Student: The site on the RelE toxin from Gilliamella mixes greasy side chains with lysines, an arginine and acids. How does a minibinder cover the former while accommodating the charges?

The target is: MKIFGKEKIIKFNKKHPEASRHLNSWVRKVELSTWNNPHDIKNNFNNSYDQLGDSKGVFNVKHNNYRVVVQVRYCNGMVLIDGVYTHSEYDKLRLK

The starting binder is: DFFIKEEIDDQLEEVLFKIEDAVENPDKLEEYEEALRRLVELLKEAKNISKEYVEDIIWVMKGRMDKLPEEIRKVGEKYLEEIEEIKKKLQ

The predicted pose of the binder on its target:
Amino acid sequence: MKIFGKEKIIKFNKKHPEASRHLNSWVRKVELSTWNNPHDIKNNFNNSYDQLGDSKGVFNVKHNNYRVVVQVRYCNGMVLIDGVYTHSEYDKLRLK
Amino acid sequence: DFFIKEEIDDQLEEVLFKIEDAVENPDKLEEYEEALRRLVELLKEAKNISKEYVEDIIWVMKGRMDKLPEEIRKVGEKYLEEIEEIKKKLQ
Repeated sequence: MKIFGKEKIIKFNKKHPEASRHLNSWVRKVELSTWNNPHDIKNNFNNSYDQLGDSKGVFNVKHNNYRVVVQVRYCNGMVLIDGVYTHSEYDKLRLK
Repeated sequence: DFFIKEEIDDQLEEVLFKIEDAVENPDKLEEYEEALRRLVELLKEAKNISKEYVEDIIWVMKGRMDKLPEEIRKVGEKYLEEIEEIKKKLQ
């Protein structure tokens, strides 16, 4: 898959240096992956991926410490990172 | 062509980085617009790009634009219109 929106990872890693190894490892794994549907993502990531909508989903990285919200376009194998959050930041986002 | 597609993908990522810079610092708005102009130039220069690939670029840009401050979003939409016109000329 080709990842767009890596600026979100870089900004998060500056604020949370302890996340850098785990999020950079996630990036490499996604770049080596090929997905045709959400089921492929769940299989590759041991069900640490939840579909949220049409093209939108969330990864749990380092168990539940970090959440990576993405949009996936299976045509041409593209992933757009919408945001990277701690667990607590993501919970606040969901509560509005 | 691999080089053109890779160069366009890299320029699209540069646009996304410049968006983040412009959100943090309004003085960076000009650099963001220049990155968009370069993206449009690459698309105009590209040969044998598919309509589907241009639709994927539009998808990425639209996916970022929805939640931006109005000033930054309006600049991006101006160049999205140019990219939509490029798409219409493809088969």

Tutor: Let's compare each design with the template, the best so far. Structures and outcomes alike are computed, so they are plausible guesses rather than measurements.

Student: Would ordering valine 60 to glutamine give me a better binder?

Tutor: No, a far worse one is predicted. Val60, in the binder's third helix, rests against the target's Phe4. Glutamine leaves no reliable binding pose, perhaps because its polar amide suits that greasy spot poorly.

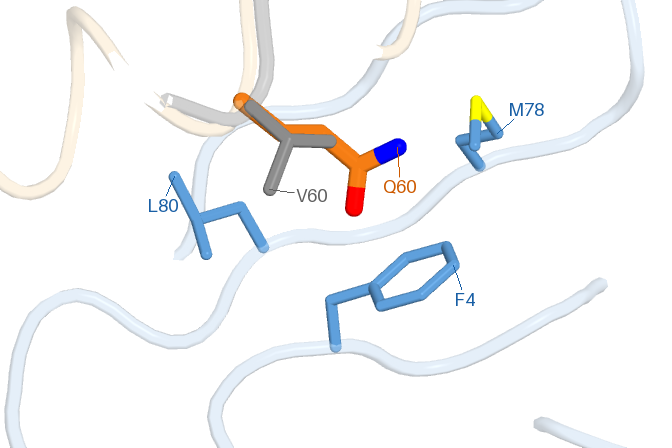
Valine 60 to glutamine, overlaid on the template's pose, with the old side chain gray, the new orange, and target Phe4, Met78 and Leu80 blue. Throughout, dashed lines are the polar contacts of just the one model drawn; some don't hold up in repeat predictions, and the text doesn't count them.

Student: Does glutamate 24 to tyrosine tighten or loosen binding?

Tutor: It loosens it, by the prediction. Glu24, in the first helix, forms a salt bridge with target Lys11. Tyrosine touches and hydrogen-bonds to that lysine, but apparently cannot replace the charge.

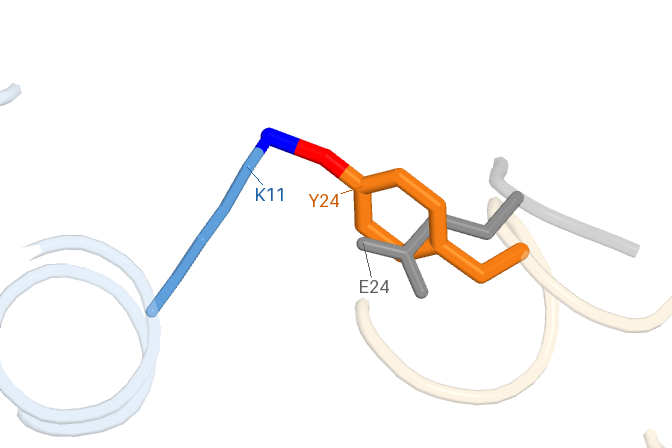
Glutamate 24 to tyrosine, beside target Lys11.

Student: Is binding worse than the template's after aspartate 9 to arginine, leucine 12 to glutamine and leucine 16 to tyrosine?

Tutor: Yes, it is predicted to be much worse, with no dependable pose. All three original residues touch target Phe4, and Asp9 also meets Lys2. Disturbing the cover over that ring is a plausible cause, though no mutation can be singled out.

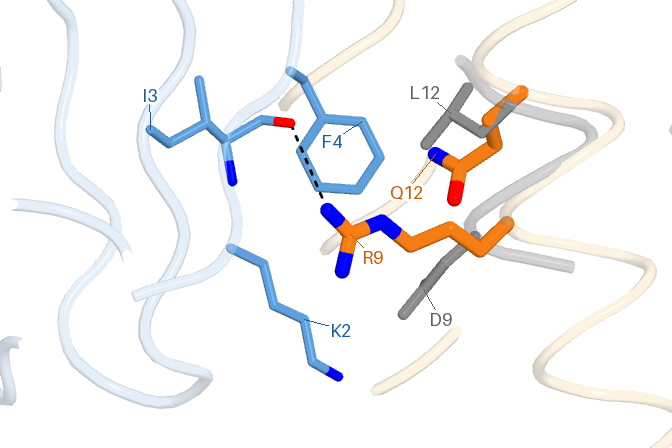
Aspartate 9 to arginine and leucine 12 to glutamine, near target Lys2, Ile3 and Phe4.

Student: Would glutamate 24 to glycine with arginine 64 to tyrosine improve the binder?

Tutor: No, expect a worse one. Glycine gives up the Lys11 salt bridge. Tyrosine lies against target Gly5, Lys8 and Leu80, but loses arginine's salt bridge to Glu7 and hydrogen bond to the Ile81 backbone. Either change could be responsible.

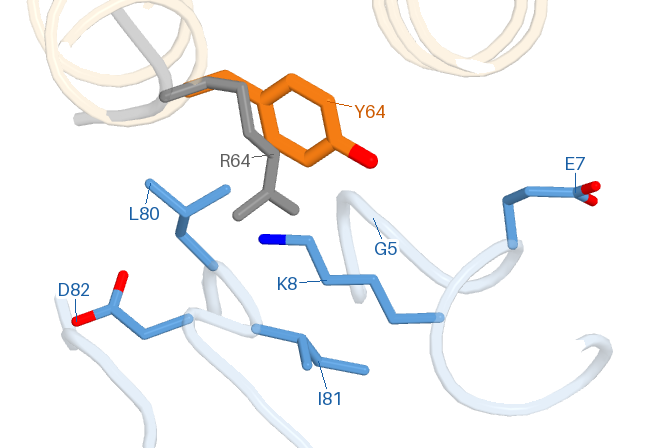
Arginine 64 to tyrosine, among target Gly5, Glu7, Lys8, Leu80 and Ile81.

Student: Tighter or looser with tyrosine 53 to phenylalanine, valine 60 to alanine and arginine 64 to glutamate?

Tutor: Far looser in the prediction, which finds no trustworthy pose. Tyr53 only grazed target Asn76. Alanine offers Phe4 less surface, and glutamate puts an acid where arginine paired with Glu7; both may contribute.

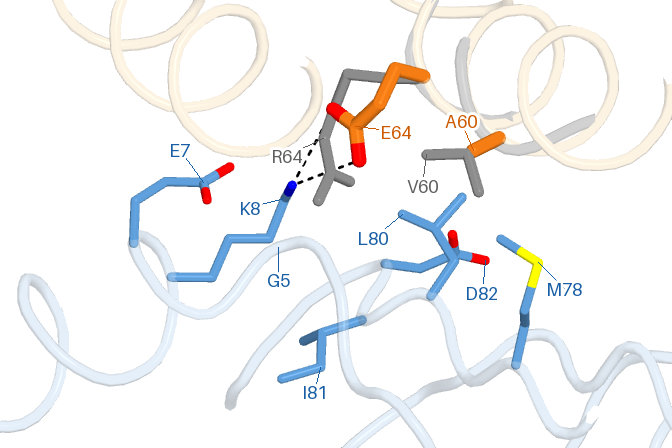
Arginine 64 to glutamate and valine 60 to alanine, near target Glu7, Met78, Leu80 and Asp82.

Student: Do valine 60 to tyrosine and lysine 67 to glutamine leave me worse off?

Tutor: Yes, computed binding is weaker. Tyrosine keeps Phe4 and reaches target Leu80 and Ile81, while glutamine removes a like charge near target Lys56. But binder Glu20 and Glu24 lose their salt bridges to Lys8 and Lys11, so the bulky ring may shift the fit.

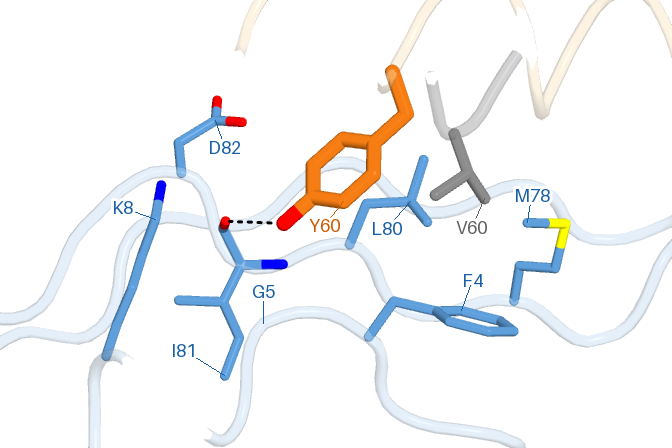
Valine 60 to tyrosine, with target Phe4, Leu80 and Ile81.

Student: Should I order leucine 16 to lysine, phenylalanine 17 to tyrosine and glutamate 20 to arginine?

Tutor: No, predicted binding is far worse, and the pose becomes uncertain. Leu16 touched target Phe4, Phe17 touched Glu7 and Ile10, and Glu20 paired with Lys8 and Lys11. Positive charges facing a ring and lysines are likely liabilities.

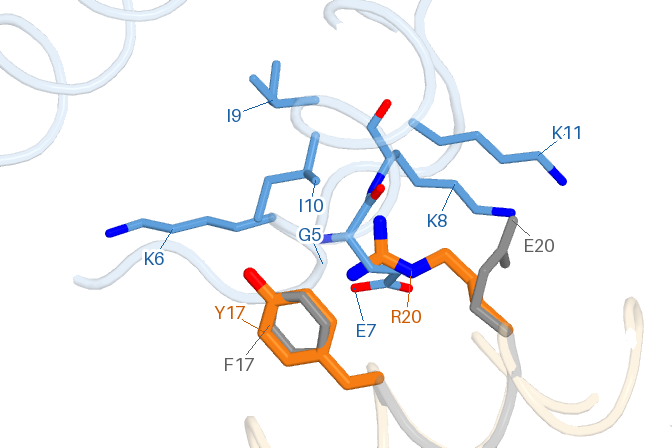
Glutamate 20 to arginine and phenylalanine 17 to tyrosine, overlaid on the template's pose near target Glu7, Lys8, Ile10 and Lys11.

Student: Which way does aspartate 9 to tyrosine move binding?

Tutor: Tighter, the prediction says, so this becomes the template. Aspartate touched target Lys2 and Phe4; tyrosine contacts just Phe4. An aromatic ring is presumably a better neighbour for it than a charge that prefers water.

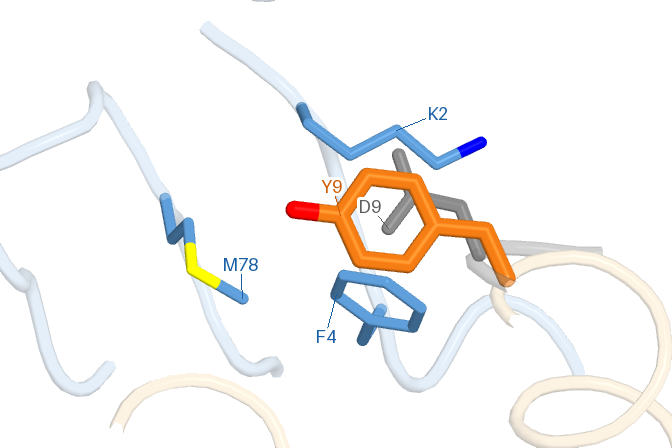
Aspartate 9 to tyrosine, near target Lys2, Phe4 and Met78.

Student: Is binding worse after phenylalanine 17 to methionine?

Tutor: No, it is modelled as about the same, so the template stays. Methionine loses target Ile10 and only brushes Glu7. Either the ring contributes little, or new contacts elsewhere, such as binder Trp59 with Met78, compensate.

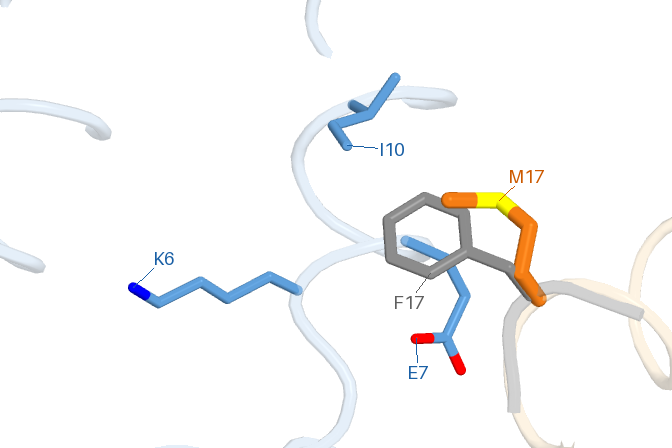
Phenylalanine 17 to methionine, beside target Glu7 and Ile10.

Student: Would glutamate 55 to aspartate with aspartate 56 to asparagine give a better binder?

Tutor: Yes, a better one is predicted, and both carry forward. Position 55 hardly meets target Arg73 either way. Asn56 trades the Arg73 salt bridge for a hydrogen bond and keeps Asn76 and Met78, while binder Trp59 gains Met78. A neutral amide may sit more comfortably beside methionine, but neither mutation is tested alone.

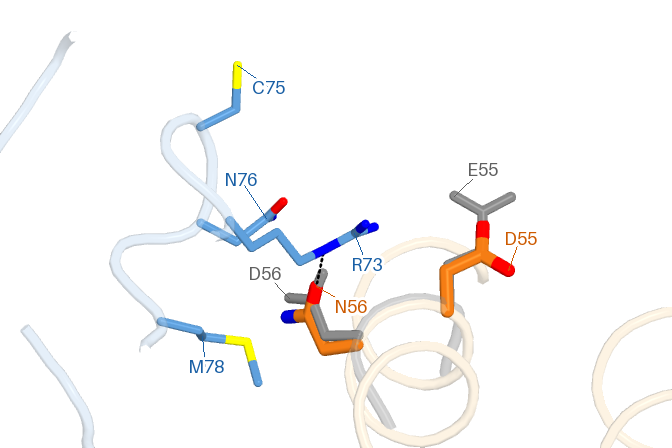
Aspartate 56 to asparagine and glutamate 55 to aspartate, near target Arg73, Asn76 and Met78.

Student: Do glutamate 13 to asparagine, tryptophan 59 to asparagine and valine 60 to isoleucine tighten or loosen it?

Tutor: They loosen predicted binding greatly, leaving no convincing pose. Glu13 skimmed target Phe4 and Lys6, and Val60 touched Phe4. Trp59 spanned Gln71, Val72, Arg73, Met78 and Leu80, which asparagine could hardly do, making that mutation the main suspect.

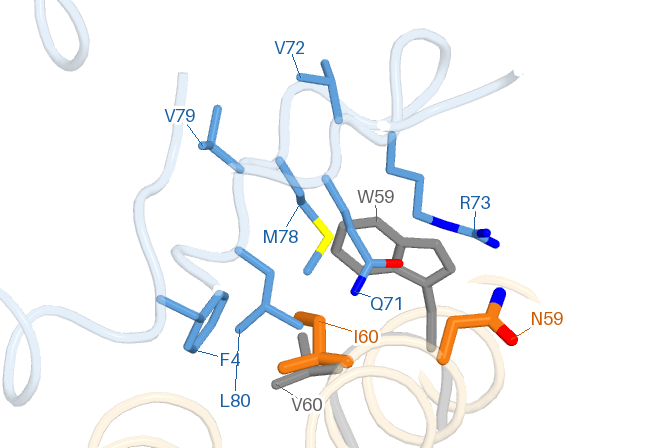
Tryptophan 59 to asparagine and valine 60 to isoleucine, overlaid on the template's pose by target Phe4, Arg73, Met78 and Leu80.

Student: Is the binder worse with leucine 12 to valine and glutamate 24 to lysine?

Tutor: Yes, it is expected to bind worse. The shorter valine still reaches target Phe4, but Lys24 scarcely touches Lys11. Losing that salt bridge fits the earlier results at position 24, though valine may share the blame.

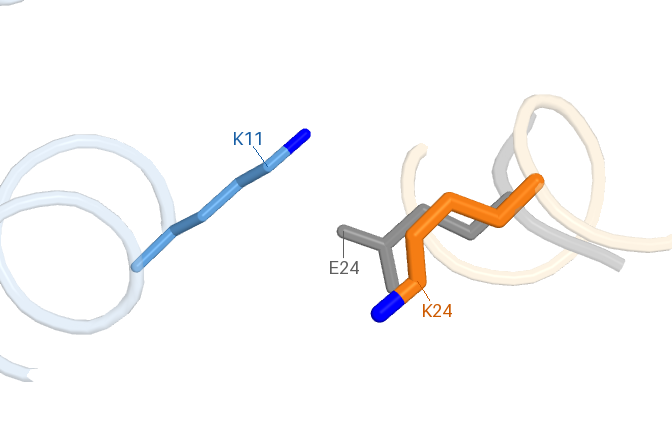
Glutamate 24 to lysine, beside target Lys11.

Student: Would I gain by ordering glutamate 13 to glutamine, glutamate 20 to glutamine and lysine 89 to alanine?

Tutor: Yes, predicted binding improves, making this the template. Gln13 goes from glancing contact to hydrogen bonds with target Glu7 and the Gly5 and Lys6 backbone. Gln20 gives up the Lys8 salt bridge but bonds to Glu7's backbone, and binder Arg64 gains a bridge to Asp82. Position 89 has no lasting target contact. Removing acids near Glu7 plausibly relieves repulsion.

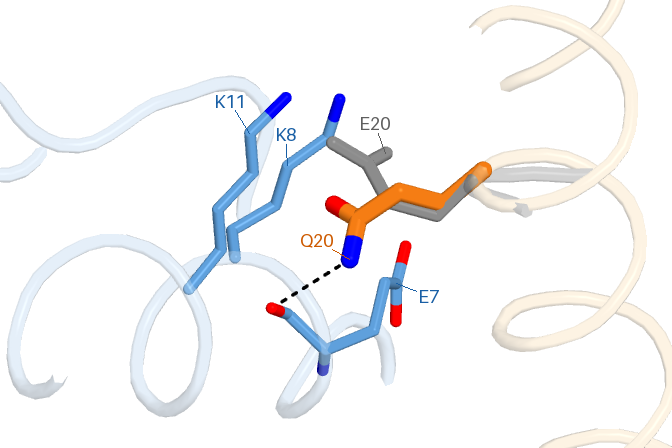
Glutamate 20 to glutamine, with target Glu7, Lys8 and Lys11.

Student: Tighter or looser with phenylalanine 17 to aspartate and lysine 87 to phenylalanine?

Tutor: Seemingly neither, in the prediction; the template stands. Aspartate loses the ring's packing and sits near target Glu7's like charge, while position 87 stays off the interface. Binder Asp55 gains a bridge to Arg73 as Arg64 loses Asp82. Again, Phe17 looks dispensable.

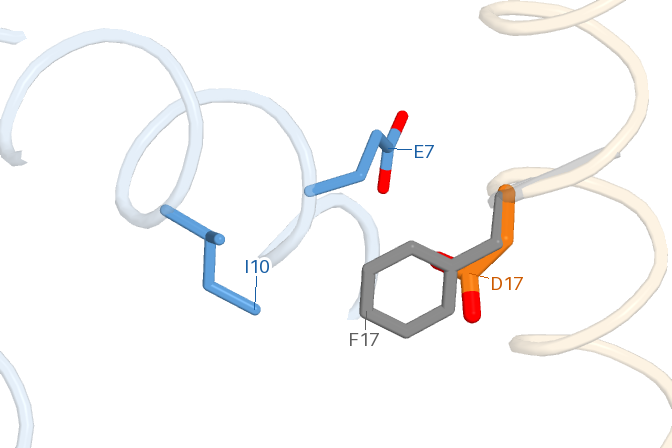
Phenylalanine 17 to aspartate, near target Glu7 and Ile10.

Student: Is binding worse after glutamine 20 to leucine, lysine 44 to arginine and lysine 67 to methionine?

Tutor: No, it is computed to be similar, and the template is unchanged. Leucine still lies against target Glu7 and Lys11 without the backbone hydrogen bond, which suggests that bond is optional. Position 44 makes no stable target contact, and removing the charge near Lys56 brings no evident net gain.

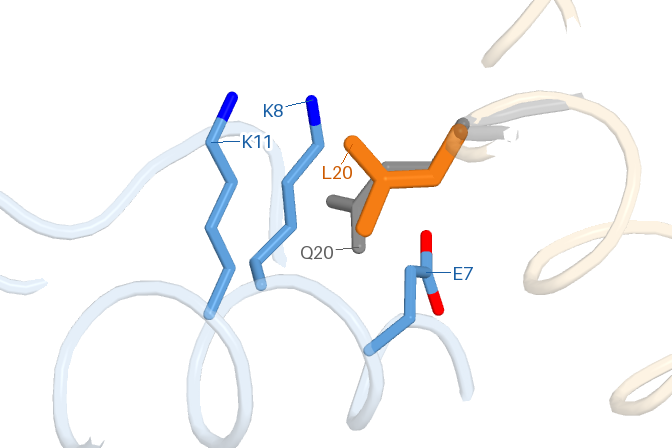
Glutamine 20 to leucine, with target Glu7, Lys8 and Lys11.

Student: Would leucine 16 to isoleucine give me a better binder?

Tutor: No, the prediction is far worse. Both touch target Phe4, but binder Gln20 loses its Glu7 hydrogen bond and Lys11 contact, and Trp59 loses Met78. Isoleucine branches closer to the backbone, which may alter how the helices seat.

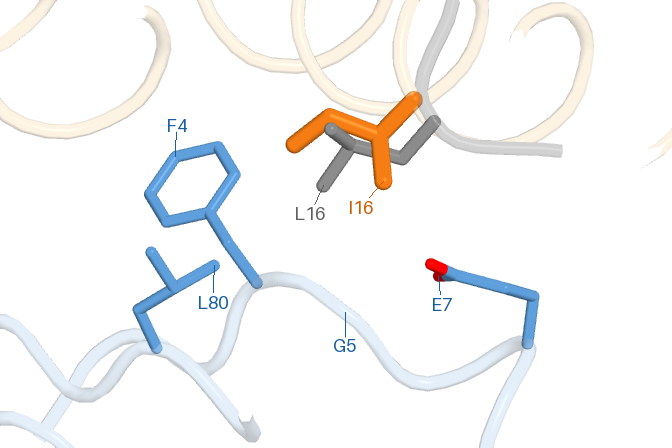
Leucine 16 to isoleucine, near target Phe4, Gly5, Glu7 and Leu80.

Student: Does leucine 12 to phenylalanine tighten or loosen binding?

Tutor: It loosens modelled binding sharply. Contact with target Phe4 persists, and binder Tyr9 gains a hydrogen bond to the Ile3 backbone, but Gln13 loses its bonds to Gly5 and Glu7, and Gln20 its bond to Glu7. The larger ring may push the first helix out of place.

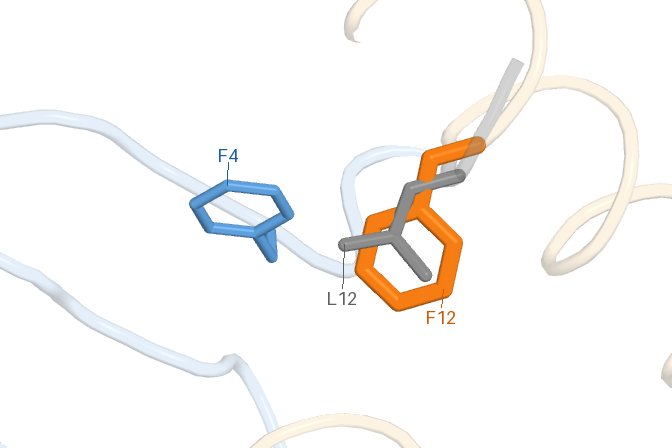
Leucine 12 to phenylalanine, against target Phe4.

Student: Which design is best overall?

Tutor: The one carrying Tyr9, Gln13, Gln20, Asp55, Asn56 and Ala89. It has a confidently modelled interface and is predicted to bind far better than the start.

Its sequence is: DFFIKEEIYDQLQEVLFKIQDAVENPDKLEEYEEALRRLVELLKEAKNISKEYVDNIIWVMKGRMDKLPEEIRKVGEKYLEEIEEIKKALQ

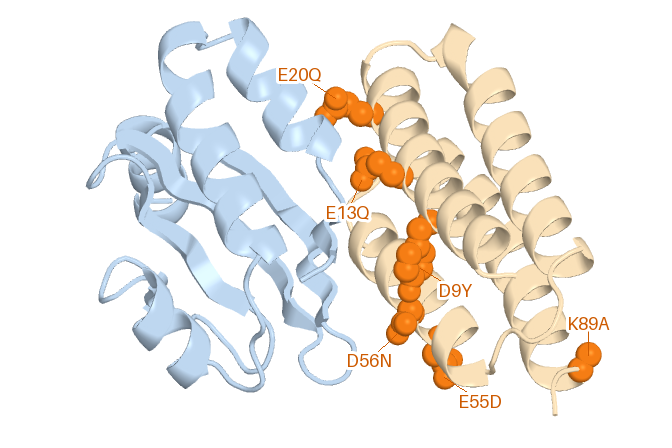
The final complex, with the target pale blue, the binder pale orange and side chains that differ from the start as orange spheres.

Student: So what does this target want?

Tutor: The predictions favor a close hydrophobic fit around its Phe4, from binder Tyr9, Leu12, Leu16 and Val60, with Trp59 spread across the neighbouring strands. Around that core, they favor an acid at 24 for Lys11, Arg64 for Glu7 and Asp82, and, judging from combined mutations, neutral side chains at 13 and 20 near Glu7 and an amide at 56 for Arg73 and Asn76. Position 17 appears tolerant. Avoid polar replacements in the core, extra bulk at 12 or 60, altered branching at 16, and positive charges facing the target's lysines.